Designing a minibinder against the ribonuclease VapC

How does a small protein grip a surface that is oily in some places and charged in others? This largely helical site on ribonuclease VapC from Actinomycetes mixes aromatic rings and small alanines with acidic and basic side chains. A binder has to cover the nonpolar parts while leaving the polar groups access to water or a partner. Every structure and every effect on binding described here comes from a model's predictions, not from measurement.

Target sequence: MIVVGDTSGLVAAFNPADEEHSRARAVLQEAALTVLSPLVLLEIEHVTTRNINRDAAYAVNDWLLAQERGGRIAIAEVTAEVLRVARQVQRRYAALKLDLTDATNVALAERYETADILTLDRRDFRAVAPLTAHDAFRVLPDDF

Starting binder sequence: MSKAAEFLVYLFNSSVELASDLIENFDPDEEDAFEEAMISLSSSIKALKGMLSDDELDEMTDVKDDLEEEWEERKRSQ

Computed backbone of the complex, before any changes:
């Protein structure tokens, strides 16, 4: 299973004090590869800095890079071509007012040929159709 | 322990597991991966300063140093 990691899902998976920790961590354990965009990485840094401090955010950055070397996490390239697909998603679903991070996750799900998204923010991923042949996103951990 | 400390200890323990797996499955071509695990351990210890006691931080530093020595022993044995 390849999973695209969104900010809220990854933060829950990394934080034992989060109510959703065990469920989100189970997604990471099941996934052969968890993919995150640099936009998600930046959002995790902002959340960690706000909630704790900058040294904690640097520890998360170093941890993610170590996990990437271990082969279970991929930090995806976000080229102009990926962003063009993300903009197409934002235009198609204009009423949802998707941010660029969410739309880029949709584009990366197509690139990695998966419909599996790790997120706690279910509403938008329930409303958006995958760009693959899948009928709907599997919104993890809820859809486990 | 505070919620922040629990989070950072979780990251530390996760990188201990990663480093331990690299040692168990020793491959000298994976030295960059081991070094990044060690950086992650150091960053977690630094972030925990002021959240854990000096004794607790010393124990974590000892774990890190032991992993480094195990890696060096595997290198000498290849």
């Amino acid at each position: 299973m390849i999973v695209v990691g969104d900010t809220s899902g990854l933060v829950a998976a990394f934080n034992p004090a989060d109510e959703e920790h065990s469920r989100a961590r189970a997604v990471l354990q099941e996934a052969a590869l968890t993919v995150l965009s640099p936009l998600v990485l930046l959002e995790i840094e902002h959340v960690t800095t706000r909630n704790i401090n900058r040294d904690a955010a640097y520890a998360v950055n170093d941890w993610l890079l170590a996990q990437e070397r271990g082969g279970r996490i991929a930090i995806a390239e976000v080229t102009a071509e990926v962003l063009r697909v993300a903009r197409q998603v934002q235009r198609r679903y204009a009423a949802l007012k998707l941010d660029l991070t969410d739309a880029t996750n949709v584009a990366l799900a197509e690139r990695y040929e998966t419909a599996d998204i790790l997120t706690l923010d279910r509403r938008d991923f329930r409303a958006v159709a995958p760009l693959t042949a899948h009928d709907a996103f599997r919104v993890l951990p809820d859809d486990f | 322990m505070s919620k922040a400390a629990e989070f950072l200890v979780y990251l530390f323990n996760s990188s201990v597991e990663l480093a331990s797996d690299l040692i168990e499955n020793f491959d000298p071509d994976e030295e960059d991966a081991f070094e990044e695990a060690m950086i992650s351990l150091s960053s977690s210890i630094k972030a925990l300063k002021g959240m854990l006691s000096d004794d607790e931080l010393d124990e974590m530093t000892d774990v890190k140093d032991d992993l480094e020595e195990e890696w060096e022993e595997r290198k000498r044995s290849q």

The 78-residue binder meets the target with its first and second helices. Each variant is made from the running best and compared with it.

Problem. The binder's Glu36, in the second helix, lies against the target's Ala66 and forms a salt bridge with its Arg69. What does E36A do?

Solution. The edit is predicted to be advantageous, and the variant becomes the running best. Ala36 still touches both residues, but the salt bridge is gone, as is a hydrogen bond from the binder's Ser14 to the target's Gln67. These losses do not explain the gain, though alanine's preference for helices may contribute.

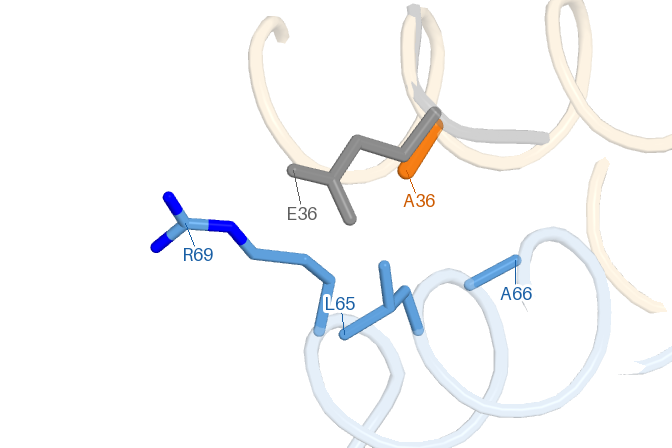
E36A beside the target's Leu65, Ala66 and Arg69, with the old side chain gray, the new one orange and target residues blue. The close-ups each come from a single predicted structure, whose polar contacts are dashed; the description keeps to bonds found in a majority of the models.

Problem. In the binder, Lys3 of the first helix rests on the target's Ala17, and Ala37 of the second grazes the target's Ala66. How does K3I+A37P fare?

Solution. The pair is predicted to be damaging and is dropped. Ile3 keeps the Ala17 contact and Pro37 settles against Ala66, while the binder's Ala33 loses touch with the target's Arg69. Proline cannot donate a helical backbone hydrogen bond and may distort the helix, but the two edits cannot be judged separately.

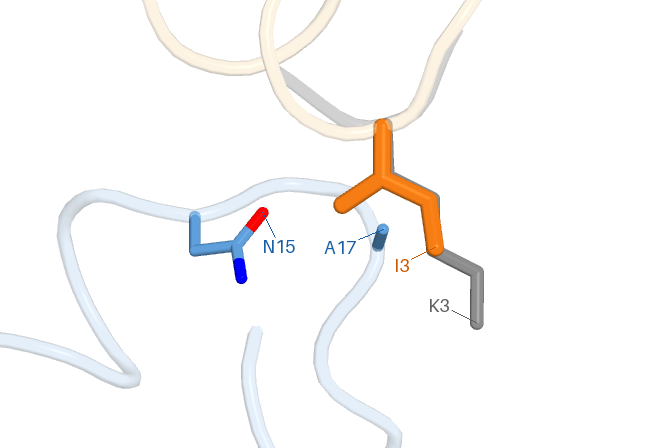
K3I with the target's Asn15 and Ala17.

Problem. The binder's Tyr10, in the first helix, lies among the target's Phe14, Pro16, His21 and Arg25, hydrogen bonding to the arginine. What follows from Y10F?

Solution. The model predicts that it is tolerated, and the running best stands. Phe10 keeps the same neighbors without the hydrogen bond, which suggests that the ring matters more than its hydroxyl.

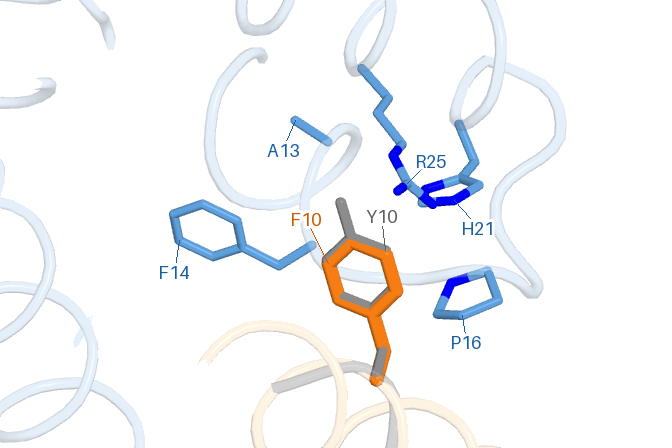
Y10F among the target's Phe14, Pro16, His21 and Arg25.

Problem. On the binder's first helix, Leu8 sits against the target's Ala56, while Asp32 on its second helix only brushes the target's Arg69. What is the effect of L8W+D32E?

Solution. This variant is predicted to be severely damaging and is discarded. The model finds no reliable placement for the binder, so there are no new contacts to interpret. Tryptophan may be too bulky to fit against Ala56, though this pair alone cannot show that.

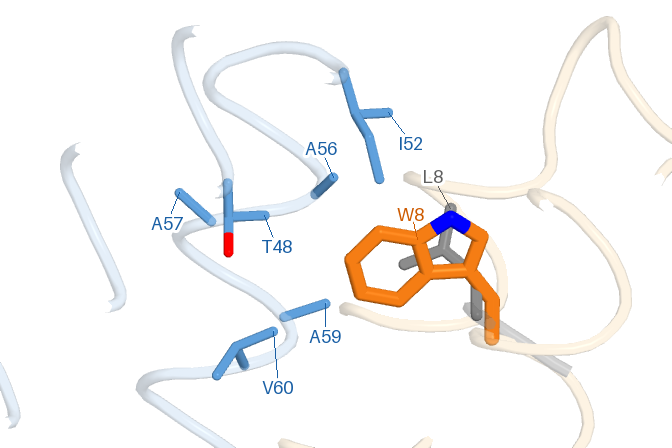
L8W near the target's Ile52, Ala56, Ala59 and Val60.

Problem. The binder's Ser14 touches and hydrogen bonds to the target's Trp63. Its Ser43, in the second helix, lies against the target's Ala59 and Asp62, hydrogen bonding to the aspartate. How does S14W+S43D compare?

Solution. The prediction is that it is damaging, so neither edit stays. The binder shifts, with Trp14 reaching the target's Ala13, Phe14, Arg25, Leu28 and Trp63, and the binder's Lys3 and Ala4 leaving the target's Ala17 and Ile52. Asp43 brings a negative charge close to Asp62. Repulsion there, displacement by the large ring, or both could outweigh the added packing.

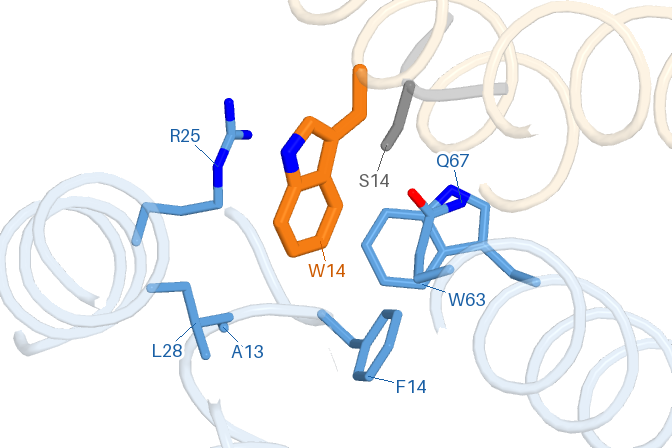
S14W with the target's Ala13, Phe14, Arg25, Leu28 and Trp63.

Problem. The binder's Glu6, in the first helix, skims the target's Pro16 and Ala17. What happens when E6K reverses its charge?

Solution. The reversal is predicted to be tolerated and is not carried forward. Lys6 makes only glancing contact with Pro16, so this position probably faces mostly water, where either charge is comfortable.

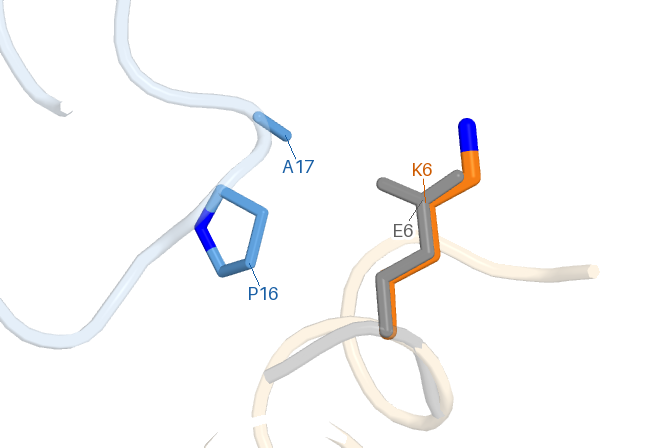
E6K beside the target's Pro16 and Ala17.

Problem. The binder's Ala47, in the second helix, rests against the target's Asp55. What comes of A47M?

Solution. Methionine here is predicted to be severely damaging, and alanine stays. Met47 touches the target's Asn53 and Ala56 as well as Asp55, yet the broader contact does not help. The helices probably approach too closely for a long side chain, and this one also brings nonpolar bulk to a partly polar patch.

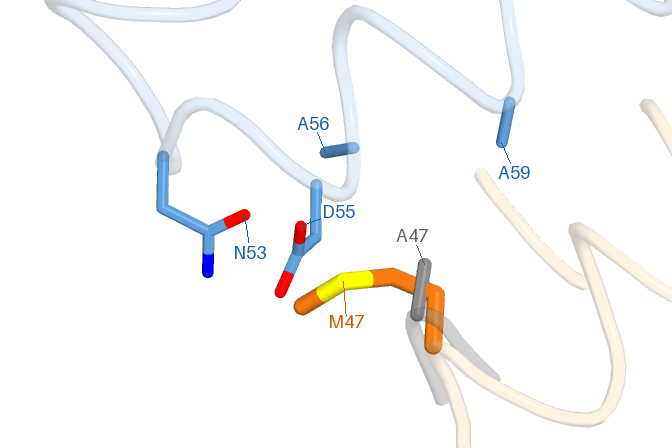
A47M with the target's Asn53, Asp55, Ala56 and Ala59.

Problem. The binder's Leu11, in the first helix, nestles against the target's Val60 and Trp63, and its Ala47 meets the target's Asp55. What does L11F+A47V do?

Solution. Together the edits are predicted to be severely damaging, and both are dropped. Phe11 adds contact with the target's Phe14 and Val47 with its Ala56, but the binder's Tyr10 loses both its packing and its hydrogen bond with the target's Arg25. The extra volume may pry the surfaces apart. A47M makes Val47 a suspect, without clearing Phe11.

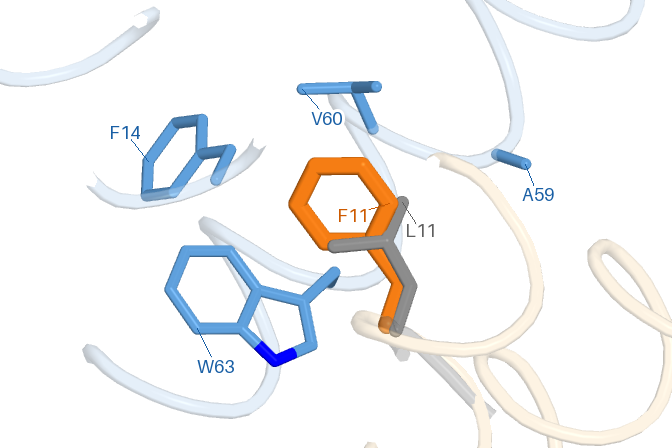
L11F among the target's Phe14, Ala59, Val60 and Trp63.

Problem. The binder's Phe7, in the first helix, contacts the target's Phe14, Asn15, Ile52 and Val60. How does F7Y fare?

Solution. Tyrosine is predicted to be tolerated, leaving the running best unchanged. Tyr7 keeps the same partners, although the binder's Tyr10 no longer leans on the target's Arg25. There appears to be room for the hydroxyl but no reward for it.

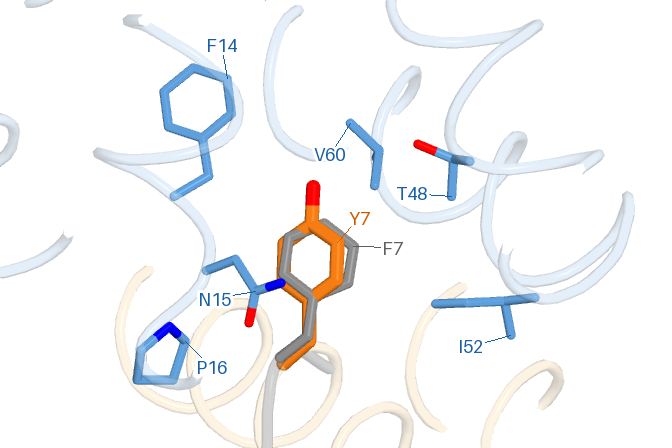
F7Y with the target's Phe14, Asn15, Ile52 and Val60.

Problem. The binder's Asp32 only just reaches the target's Arg69. What does D32E do by itself?

Solution. Alone it is predicted to be tolerated, and it is not adopted. The longer Glu32 forms a salt bridge with Arg69, which may be worth little where water competes for both charges. This result also points to tryptophan as the main trouble in L8W+D32E.

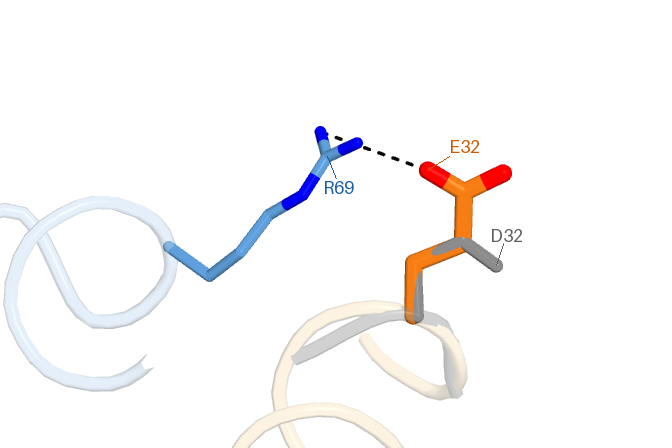
D32E beside the target's Arg69.

Problem. The binder's Lys3 touches the target's Ala17, and its Leu11 lies on the target's Val60 and Trp63. What is the result of K3V+L11R?

Solution. A severely damaging effect is predicted, and the variant is set aside. No dependable bound arrangement emerges. Arginine is the likelier cause, since it would put a long, charged side chain into a nonpolar patch, but it is not tested apart from Val3.

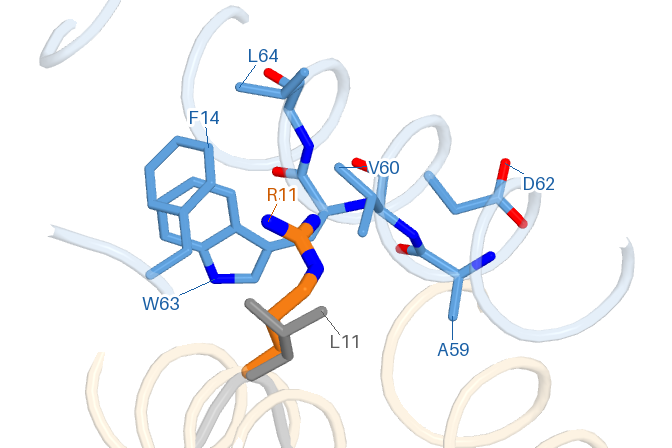
L11R near the target's Phe14, Val60, Asp62 and Trp63, with the variant laid onto the earlier design's pose.

Problem. The binder's Glu30, in the loop between the two helices, has no lasting contact with the target. What does E30R change?

Solution. This edit is predicted to be advantageous and joins E36A in the running best. Arg30 hydrogen bonds to the backbone of the target's Arg69, and the binder's Asp32 gains a salt bridge with that same arginine. Because a salt bridge from position 32 brought no gain in D32E, the backbone bond is the more plausible source, perhaps by tethering the loop.

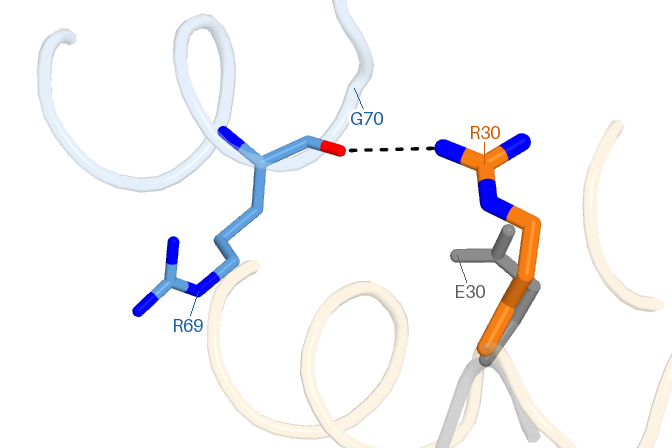
E30R with the target's Arg69 and Gly70.

Problem. The binder's Phe7 sits among the target's Phe14, Asn15, Ile52 and Val60, and its Ser40, in the second helix, rests on the target's Asp62. How does F7S+S40D compare?

Solution. The combination is predicted to be severely damaging and is not kept. The binder adopts a different pose, with Ser7 against the target's Leu33 and Asp40 in a salt bridge with its Arg72. Losing a large nonpolar side chain and placing an acid beside Asp62 could each destabilize the original arrangement.

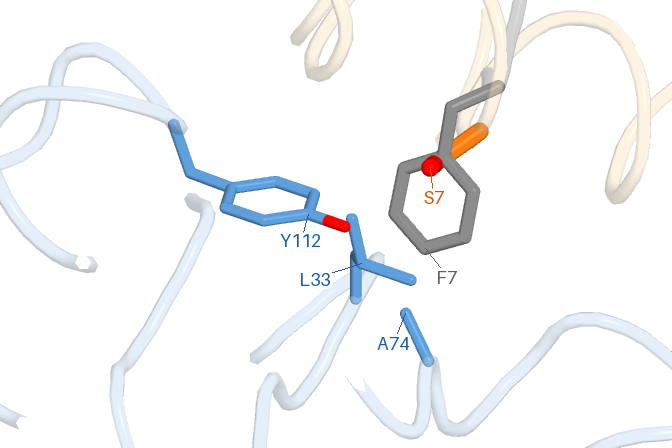
F7S near the target's Leu33, Ala74 and Tyr112, with the old binder laid onto the new pose.

Problem. The binder's Leu8 contacts the target's Ala56, while its Met51, in the loop after the second helix, grazes the target's Ile52 and Asn53. What follows from L8F+M51Q?

Solution. These edits are predicted to be severely damaging, so the running best holds. Phe8 spreads over the target's Ile52, Ala56 and Ala59, and Gln51 makes no consistent contact. The binder's Lys46 replaces its Ala47 against the target's Asp55. As with tryptophan, a ring at position 8 may disturb the close fit, though losing Met51 could contribute.

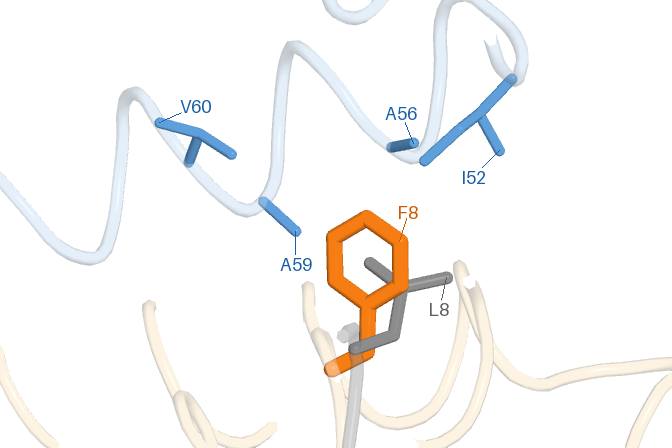
L8F with the target's Ile52, Ala56, Ala59 and Val60.

Problem. The binder's Phe7 touches the target's Phe14, Asn15, Ile52 and Val60, and its Ser14 lies against and hydrogen bonds to the target's Trp63. What does F7L+S14D do?

Solution. The pair is predicted to be advantageous, and both edits enter the running best. Leu7 retains only Phe14 and Asn15, while the binder's Leu11 now reaches the target's Phe14. Asp14 keeps the packing and hydrogen bond with Trp63, and adds a hydrogen bond to the target's Gln67 and a salt bridge with its Arg72. A short carboxylate seems well matched to this cluster of donors, but the gain cannot be assigned to either edit alone.

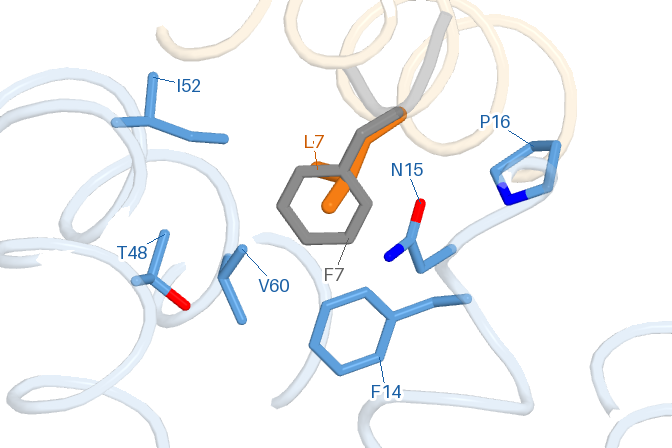
F7L with the target's Phe14, Asn15, Ile52 and Val60.

Problem. The binder's Leu8 rests on the target's Ala56. How does L8R fare?

Solution. Arginine is predicted to be severely damaging, and leucine stays. Arg8 still touches Ala56, but the binder's Ala4 leaves the target's Ile52 while its Glu6 settles onto the target's Pro16. Like tryptophan and phenylalanine, arginine is larger than leucine and may unseat this end of the helix, with the added cost of a charge against a nonpolar surface.

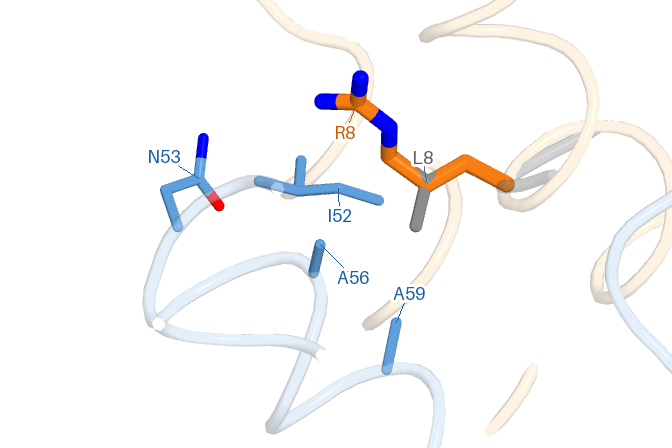
L8R near the target's Ile52, Asn53, Ala56 and Ala59.

The best design overall carries F7L+S14D+E30R+E36A. It is predicted to be strongly advantageous relative to the start, and the model is confident in its interface.

Final binder sequence: MSKAAELLVYLFNDSVELASDLIENFDPDREDAFEAAMISLSSSIKALKGMLSDDELDEMTDVKDDLEEEWEERKRSQ

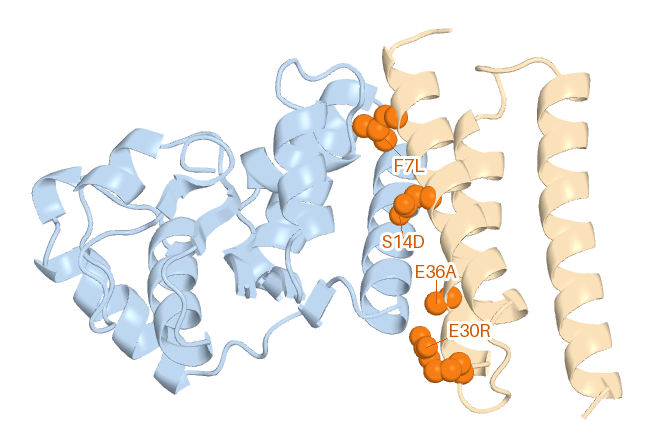
The whole final complex, with the target pale blue, the binder pale orange and side chains that differ from the start as orange spheres.

The predictions favor a closely fitted nonpolar face on the binder's first helix. Leu8 covers the target's Ala56, and Leu11 meets its Phe14, Ala59, Val60 and Trp63. Binder position 7 accepts phenylalanine, tyrosine or, alongside Asp14, leucine. Position 10 is served by either tyrosine or phenylalanine against the target's Phe14, Pro16, His21 and Arg25.

Around this core, the predictions favor an aspartate at binder position 14, tested only with Leu7, facing the target's Trp63, Gln67 and Arg72, and an arginine at 30 reaching the backbone of the target's Arg69. The second helix does best with small, uncharged side chains: alanine at 36 and 47, and serine at 40 and 43 opposite the target's Asp62.

The clearest things to avoid are side chains larger than leucine at binder position 8 and added bulk at 47. Paired edits also caution against arginine or phenylalanine at 11, serine at 7, tryptophan at 14, proline at 37 and acids facing the target's Asp62. In these predictions, extra contacts and salt bridges are no guarantee of a better design.